# Mutating an antibody Fv against dihydroorotate dehydrogenase

Target, dihydroorotate dehydrogenase from Hyphomicrobiales: MTLIFKIVPRTMWQEAVDAGVFKGAPIDLTDGFIHFSTAQQVRETAAKHFSGQTDLLLAAFDAETLGEALIWEPSRGGALFPHLYDDLRPGDAIWVRELPLSDKGTHVFPELDG

Starting Fv, numbered sequentially along each chain: VH: QVQLQESGPGLVAPSQSLSITCTVSGFSIRHINVNWVRQPPGKGLEWLGMIMRKDRKSYNSALKSRLSISKDNSKSQVFLKMNSLHTDDTARYYCARFVSFSFDYWGQGTTLTVSS VL: DIVLTQSPASLSASVGETVTITCRASGNIGIYLAWYQQKQGKSPQLLVYYADELEDGVPSRFSGSGSGTQYSLKINSLQPDDFGSYYCQHSYELPLTFGGGTKLEIK

Predicted starting complex, target first:
């Protein structure tokens, strides 16, 4: 099992749960794929793209379950990131946990098993 | 080396249709999003639409009813079609590559004049 | 649709001066703002992406800043080659939109 992670606002995730499908955050739709991060990438993702945001969730998925639509591609920095070229089923999440801000303004991560 | 180049008819009469071709090299349009942007003479830039992996598309909402974007991966070509041309569709038409939330490479553009 | 409002619409400045162009978004677009330079008769060229990251080959006298709804492009020590038009553009959500442009002229 190789876990990959999606940071998402609670309200956006709840809408996806209610609909049975997550089509992507606005920035995912702009790029045409759902962005994920690895355990090694996700703290940087939070700091760069979610700085200061509250009421976030961290959703973990098994990369092997997502199939051929999951493609590992370089970002501008050259590191490979997991990109899903399909809709995501929220029910496929391994777990969904809170991603709160600390007193220092950085997000507090749960244990990442991946 | 990344390059994009537009080719189109130059002059078209009102009410007719436009077809512009963007030919690319140095990257795969199967994987990378290509956009169309136009610029009327002396005016600013207007985004027209995007074509993505698996032929997913998005269009400028004001022009959606008249636009069609398609591609041929094997020919490395992206196509813009626009119906029911008006004189205010006169503009320079660009194709551009979209990576990391920005347009990093642009074609030189092709001018369309819509005149009776 | 998110509207980007650039200010000023035009600007005259001398070589060696420092100028700042602003872009205001009608909604929060985070870091998803880019800046482009367009010289007369030429295609736009990317200067800044992610609000503050310089594209490769862009001189360090250019810098971007901002987040949320307020963004700036700063050009230190203007050179003759810097005169032209500047556009901001957001990629936060579809549809993508551009600012109205700022024309930078030599004085």

All structures and outcomes here are computed predictions, with no assay behind them.

## The binder's contacts around target Thr30 and His49

Round 1 combines heavy-chain M50H/F98T with light-chain Y49Q/L94V. Heavy-chain Phe98 and light-chain Leu94 rest on target Thr30, which heavy-chain Met50 grazes. Leu94 also meets target Leu29, and light-chain Tyr49 lies against target Arg76. Predicted affinity is far lower than for the starting design. No reliable pose emerges; shrinking two hydrophobic neighbours of Thr30 may contribute, but the four effects cannot be separated.

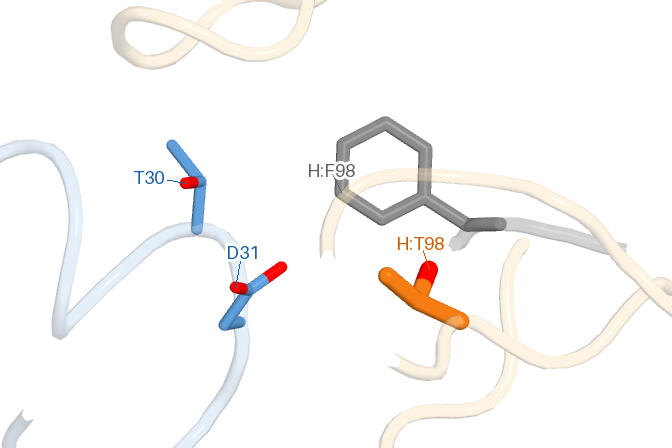
Heavy-chain F98T near target Thr30 and Asp31, with the old side chain gray, the new one orange and target residues blue. The close-ups each come from a single predicted structure, whose polar contacts are dashed; a bond that most other predictions lack is treated as absent in the text.

Round 2 tries light-chain Y32H/Y49F. Tyr32 touches target Ile27 and hydrogen-bonds to target His49, while Tyr49 contacts target Arg76. The modelled interface deteriorates sharply. The Fv cannot be placed with confidence, so it is only an inference that the larger ring of Tyr32 or one of the lost hydroxyls matters.

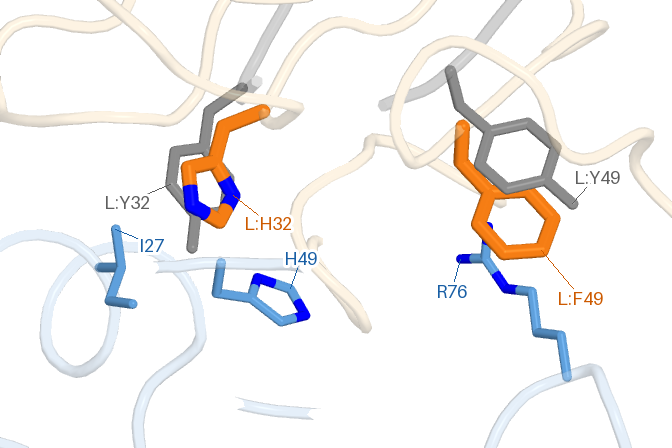
Light-chain Y32H/Y49F with target Ile27, His49 and Arg76.

Round 3 pairs heavy-chain V99F with light-chain L96Y. The Val99 backbone hydrogen-bonds to target Arg76, and Leu96 sits against target Thr30. Predicted affinity decreases greatly. There is no trustworthy pose to inspect, though aromatic rings may crowd spaces that suit smaller aliphatic side chains.

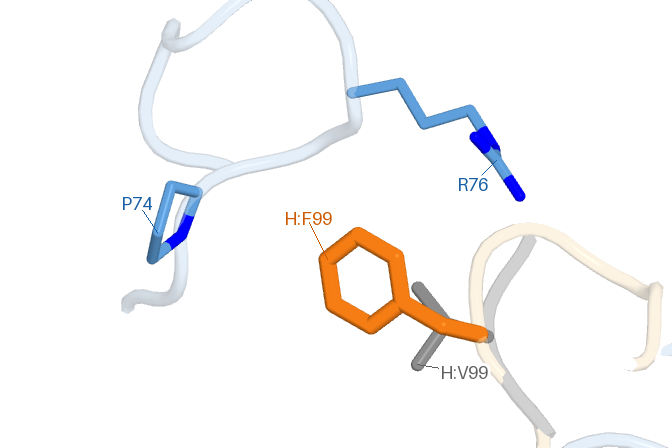
Heavy-chain V99F, overlaid on the earlier pose, near target Pro74 and Arg76.

Round 4 makes light-chain Y50G/E93I. Tyr50 covers target Lys48 and His49, whereas Glu93 only brushes target Pro26 and Thr30. Predicted affinity is about the same, and the start remains the running best. Gly50 has no lasting contact, but Ile93 settles on Pro26 and heavy-chain Phe101 reaches His49. These gains may offset the missing ring.

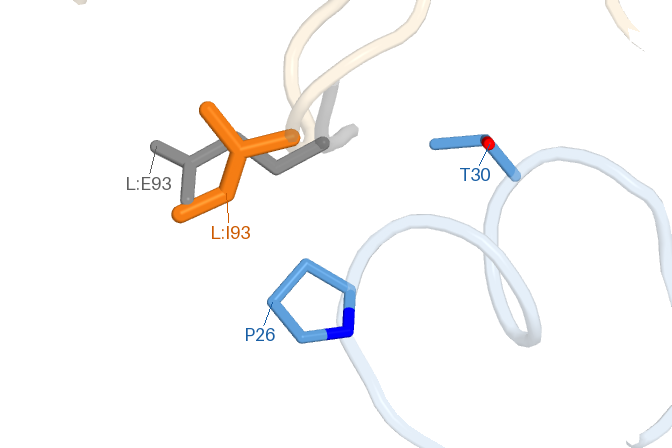
Light-chain E93I beside target Pro26 and Thr30.

Round 5 joins heavy-chain V99R/F101R to light-chain S91L/Y92I. The backbones of Val99 and Ser91 hydrogen-bond to target Arg76 and Thr30, respectively. Phe101 contacts target Ile27, Asp31 and His35, and Tyr92 also meets Ile27. The modelled interface deteriorates severely, leaving no dependable pose. Positive charge near Arg76 and the removal of two rings from Ile27 are both plausible causes.

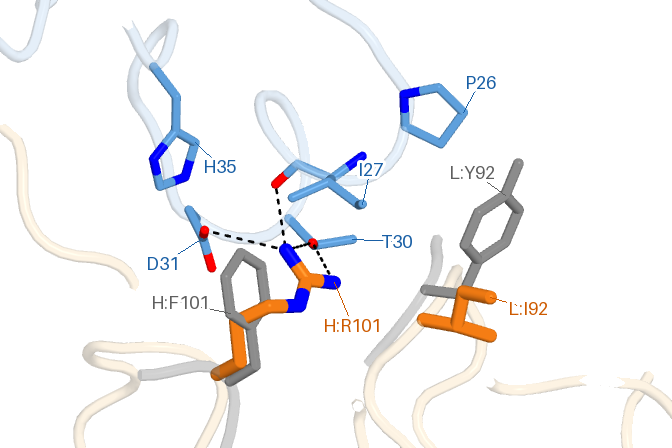
Heavy-chain F101R and light-chain Y92I with target Pro26, Ile27, Thr30, Asp31 and His35.

Round 6 tests light-chain I31G/Y32W, where Ile31 leans on target Lys48 and Tyr32 spans target Ile27 and His49. Predicted affinity is much lower, and the placement is uncertain. Glycine may loosen the loop, and tryptophan may be unable to reproduce the tyrosine's hydrogen bond.

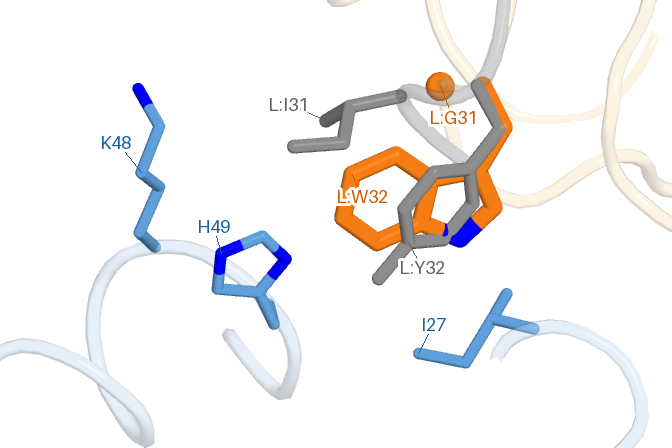
Light-chain I31G/Y32W, overlaid on the earlier pose, with target Ile27, Lys48 and His49.

## Heavy-chain position 101 and the surrounding loops

Round 7 introduces heavy-chain F101L and light-chain G30F. Phe101 lies against target Ile27, Asp31 and His35, while Gly30 has no stable partner. Predicted affinity hardly changes, and neither mutation is kept. The Fv adopts a different pose, with Leu101 on target Trp72 and Leu80 and Phe30 on target Gln40, so the result says little about the original site.

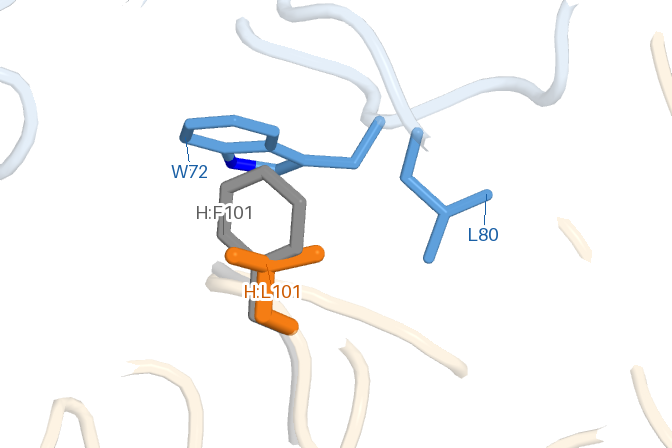
Heavy-chain F101L near target Trp72 and Leu80, with the old binder overlaid on the new pose.

Round 8 pairs heavy-chain F101L with light-chain L94P, replacing the same phenylalanine and a leucine that touches target Leu29 and Thr30. The modelled interface holds level, so the running best is unchanged. Leu101 contacts target Ile27, Thr30 and Asp31 and makes a backbone hydrogen bond to Asp31, while Pro94 retains only Thr30. Heavy-chain His31 reaches target Ile71, and salt bridges link heavy-chain Asp104 to target Arg76 and light-chain Asp52 to target Lys48. Losing the Leu29 contact and the bond from light-chain Ser91 to Thr30 may cancel these gains.

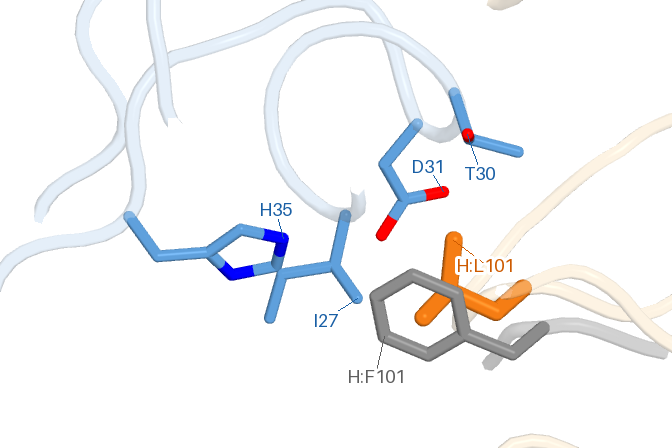
Heavy-chain F101L among target Ile27, Thr30, Asp31 and His35.

Round 9 makes heavy-chain R56T and light-chain Y50H. Arg56 skims target Leu29 and Gly32, and Tyr50 rests on target Lys48 and His49. Predicted affinity decreases. Thr56 makes no steady contact, and His50 keeps only Lys48. Lost packing is an incomplete explanation, since glycine at light-chain position 50 is tolerated alongside a different mutation in round 4.

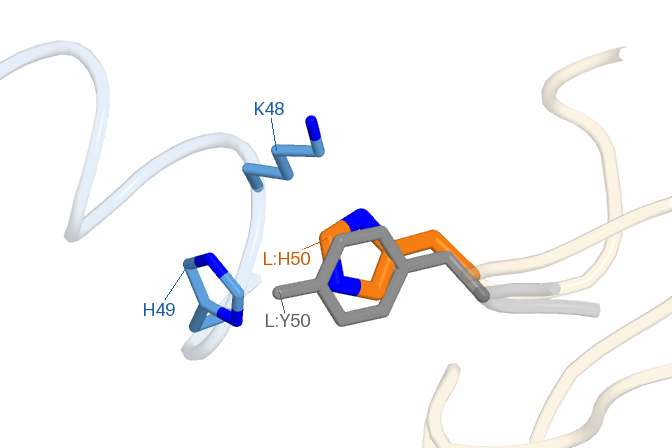
Light-chain Y50H beside target Lys48 and His49.

Round 10 combines heavy-chain R53Y/K54E/F101L with light-chain E53D. Heavy-chain Arg53 lies on target Tyr85, Lys54 grazes it, and Phe101 meets target Ile27, Asp31 and His35. Light-chain Glu53 forms a salt bridge with target Lys48. The modelled interface improves, and all four mutations enter the running best.

Heavy-chain Tyr53 keeps the Tyr85 contact, Glu54 has no regular partner, and Leu101 fits against target Ile27, Thr30 and Asp31. Light-chain Asp53 and Asp52 both pair with Lys48. As in round 8, heavy-chain His31 gains target Ile71 and light-chain Ser91 loses its bond to Thr30. That round also has Leu101 and the Asp52 bridge without a net gain, so the difference may lie in the other three mutations or in keeping light-chain Leu94.

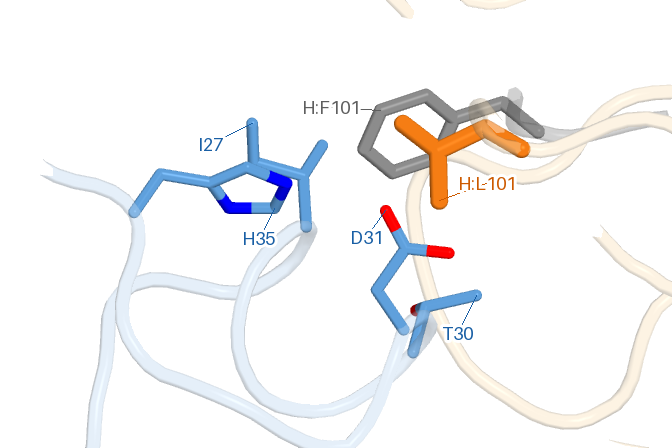
Heavy-chain F101L with target Ile27, Thr30, Asp31 and His35.

## Target Glu73 to Arg76 and the neighbouring contacts

Round 11 makes one mutation, heavy-chain H31R, at a histidine touching target Ile71 and Tyr85. Predicted affinity increases, and the arginine is carried forward. It stays on Tyr85 and forms a salt bridge with target Glu73, while light-chain Tyr92 gains a backbone-to-backbone hydrogen bond with target Ile27. A long, positive side chain probably suits this mix of acidic and hydrophobic neighbours.

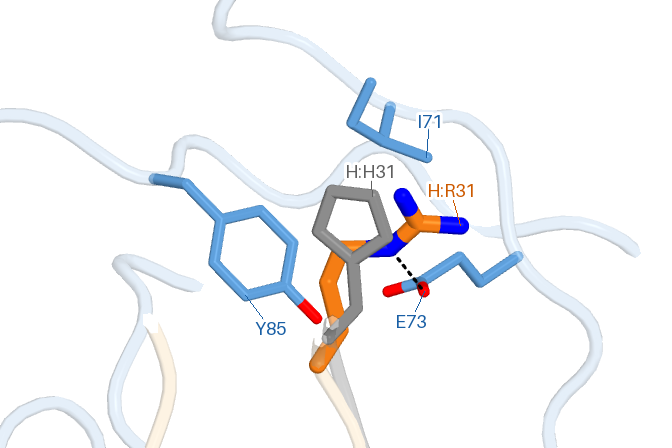
Heavy-chain H31R with target Ile71, Glu73 and Tyr85.

Round 12 tries heavy-chain S100Y with light-chain Y32V/Y50L/Y92H. Ser100 touches target Arg76, and the three tyrosines together engage target Pro26, Ile27, Thr30, Lys48 and His49. Predicted affinity is far lower. In the altered pose, Val32 and Leu50 have no steady partners, Tyr100 only grazes target Ala63, Glu64 and Trp72, and His92 brushes target Ala79 and Leu80. Removing three tyrosines while adding bulk beside Arg76 likely spoils the original fit.

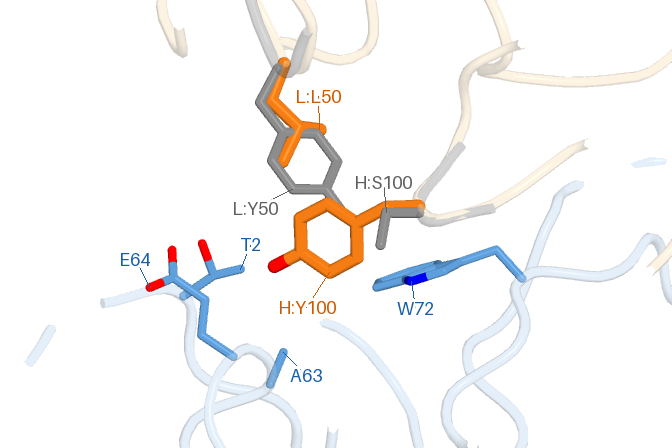
Heavy-chain S100Y and light-chain Y50L with target Thr2, Ala63, Glu64 and Trp72, the old binder overlaid on the new pose.

Round 13 pairs heavy-chain S100D with light-chain G30F. Ser100 sits against target Arg76, and Gly30 has no consistent contact. Predicted affinity is higher, and both mutations join the running best. Asp100 touches target Ser75 and holds Arg76 through a salt bridge and hydrogen bonds involving each backbone, while Phe30 reaches target Gln53. Charge pairing, added packing or both may explain the gain. It comes despite heavy-chain Arg31 losing its bridge to target Glu73 and light-chain Tyr32 losing its packing, though not its hydrogen bond, with target His49.

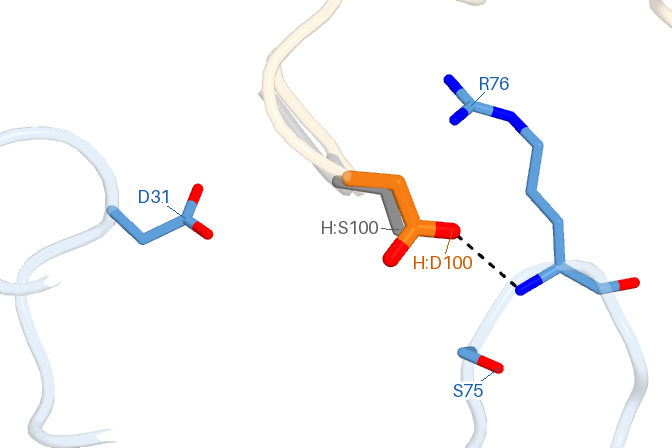
Heavy-chain S100D with target Asp31, Ser75 and Arg76.

Round 14 tests light-chain Y49W, at a framework tyrosine lying against target Arg76. The modelled interface is essentially unchanged, and the tyrosine stays. Tryptophan makes the same contact, suggesting that extra ring area adds little here.

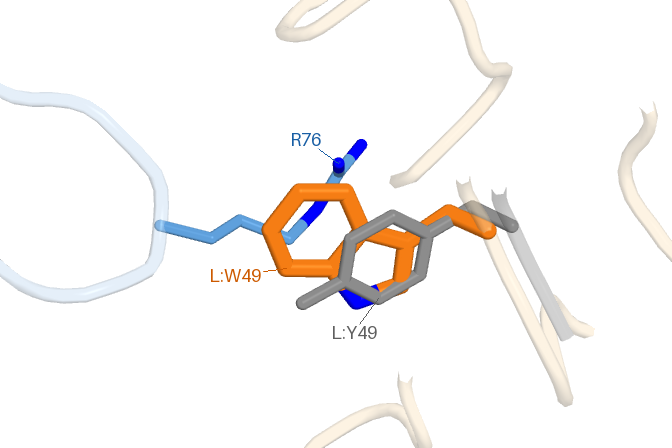
Light-chain Y49W beside target Arg76.

Round 15 combines heavy-chain R31M/D100N/L101Q with light-chain Y92F. Arg31 contacts target Ile71 and Tyr85, Asp100 pairs with target Arg76, and Leu101 meets target Ile27, Thr30 and Asp31. Tyr92 engages target Pro26, Ile27 and Thr30. Predicted affinity decreases steeply, and no credible pose remains. The side chains change little in size, so lost charges or a polar group in place of leucine are reasonable suspects.

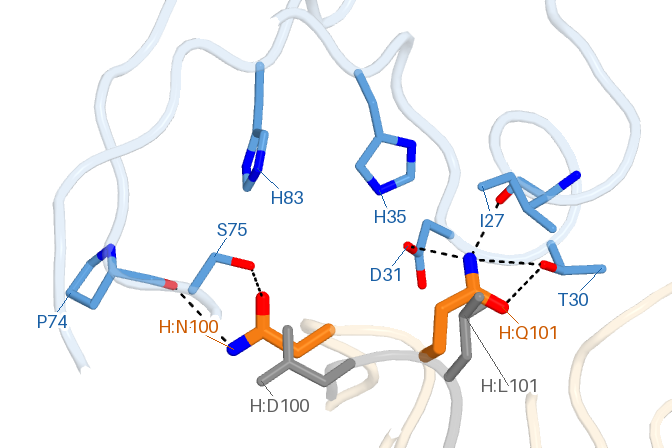
Heavy-chain D100N/L101Q with target Ile27, Thr30, Asp31, His35, Pro74, Ser75 and His83.

Round 16 introduces heavy-chain D104W and light-chain Y50W. Asp104 only just reaches target Arg76, while Tyr50 covers target Lys48 and His49. The modelled interface deteriorates. Trp104 finds no stable partner, and Trp50 keeps the tyrosine's contacts and extends to Arg76. Heavy-chain Asn33, Met52 and Phe98 gain contacts along target Thr30 to Gly32, but heavy-chain Val99 loses its hydrogen bond to Arg76, and Asp100 its packing and salt bridge there. Disturbing that network seems to cost more than the new contacts return.

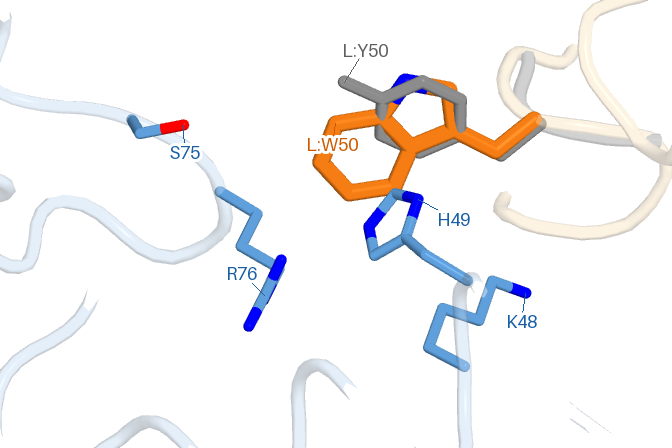
Light-chain Y50W with target Lys48, His49, Ser75 and Arg76.

## Heavy-chain contacts with target Ile27 and Tyr85

Round 17 makes heavy-chain L101I, where leucine touches target Ile27, Thr30 and Asp31. Predicted affinity is lower. Isoleucine keeps only Asp31. The two side chains are isomers, so shape is the likely cause: branching nearer the backbone appears to fit this spot less well.

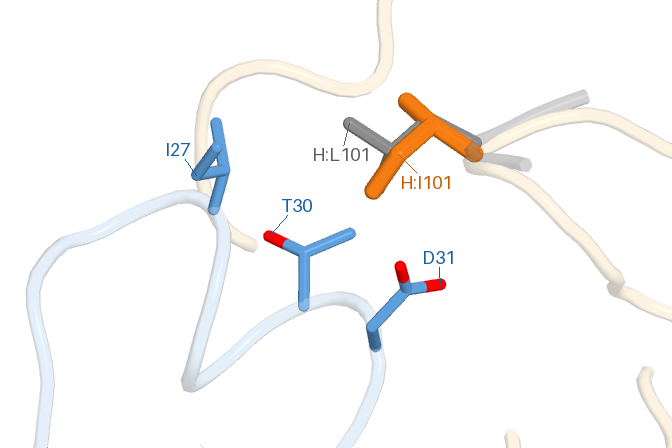
Heavy-chain L101I with target Ile27, Thr30 and Asp31.

Round 18 tries heavy-chain Y53H, at the tyrosine resting on target Tyr85. Predicted affinity stays about level, and the mutation is not kept. Histidine preserves the contact, which may be all this position needs. Heavy-chain Arg31 regains its salt bridge with target Glu73 without evident net benefit.

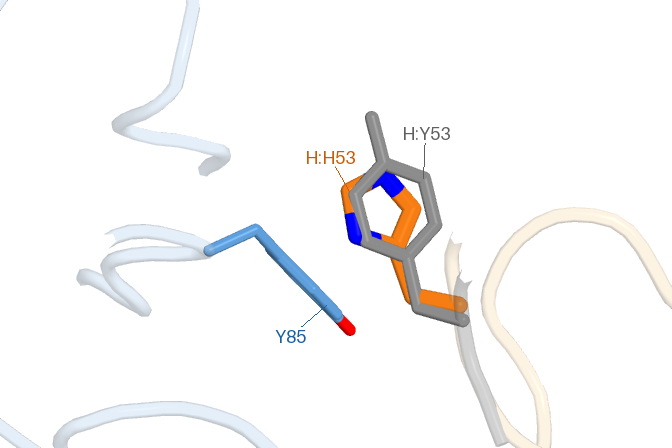
Heavy-chain Y53H beside target Tyr85.

## The whole interface

The best design is that of round 13, carrying heavy-chain H31R/R53Y/K54E/S100D/F101L and light-chain G30F/E53D. Its predicted affinity is far higher than that of the start, and its interface is modelled with confidence.

Final Fv: VH: QVQLQESGPGLVAPSQSLSITCTVSGFSIRRINVNWVRQPPGKGLEWLGMIMYEDRKSYNSALKSRLSISKDNSKSQVFLKMNSLHTDDTARYYCARFVDLSFDYWGQGTTLTVSS VL: DIVLTQSPASLSASVGETVTITCRASGNIFIYLAWYQQKQGKSPQLLVYYADDLEDGVPSRFSGSGSGTQYSLKINSLQPDDFGSYYCQHSYELPLTFGGGTKLEIK

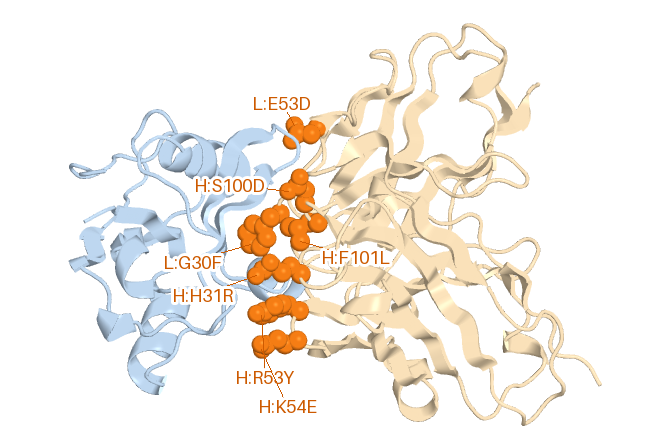
The final complex, with the target pale blue, the binder pale orange and side chains that differ from the start as orange spheres.

The predictions favor acidic partners for the target's basic residues. Target Arg76 pairs with heavy-chain Asp100 and light-chain Glu55, supported by heavy-chain Val99 and Ser102 and by tyrosine or tryptophan at light-chain position 49. Target Lys48 pairs with light-chain Asp52 and Asp53.

Around target Ile27 to Asp31, they favor closely fitted packing, with leucine over isoleucine at heavy-chain position 101, alongside heavy-chain Phe98 and light-chain Tyr32, Tyr92 and Leu94. Near target Tyr85, arginine at heavy-chain position 31 is the only gain traced to a single mutation, and heavy-chain position 53 accepts tyrosine or histidine. Light-chain Phe30 adds a contact with target Gln53, though its own contribution is unknown.

The predictions disfavor designs that put polar or positive side chains at heavy-chain position 101, add bulk at heavy-chain positions 99, 100 or 104, or replace light-chain Tyr32. These warnings all come from combined mutations, so each is less certain than the preferences for heavy-chain Arg31 over histidine and Leu101 over isoleucine.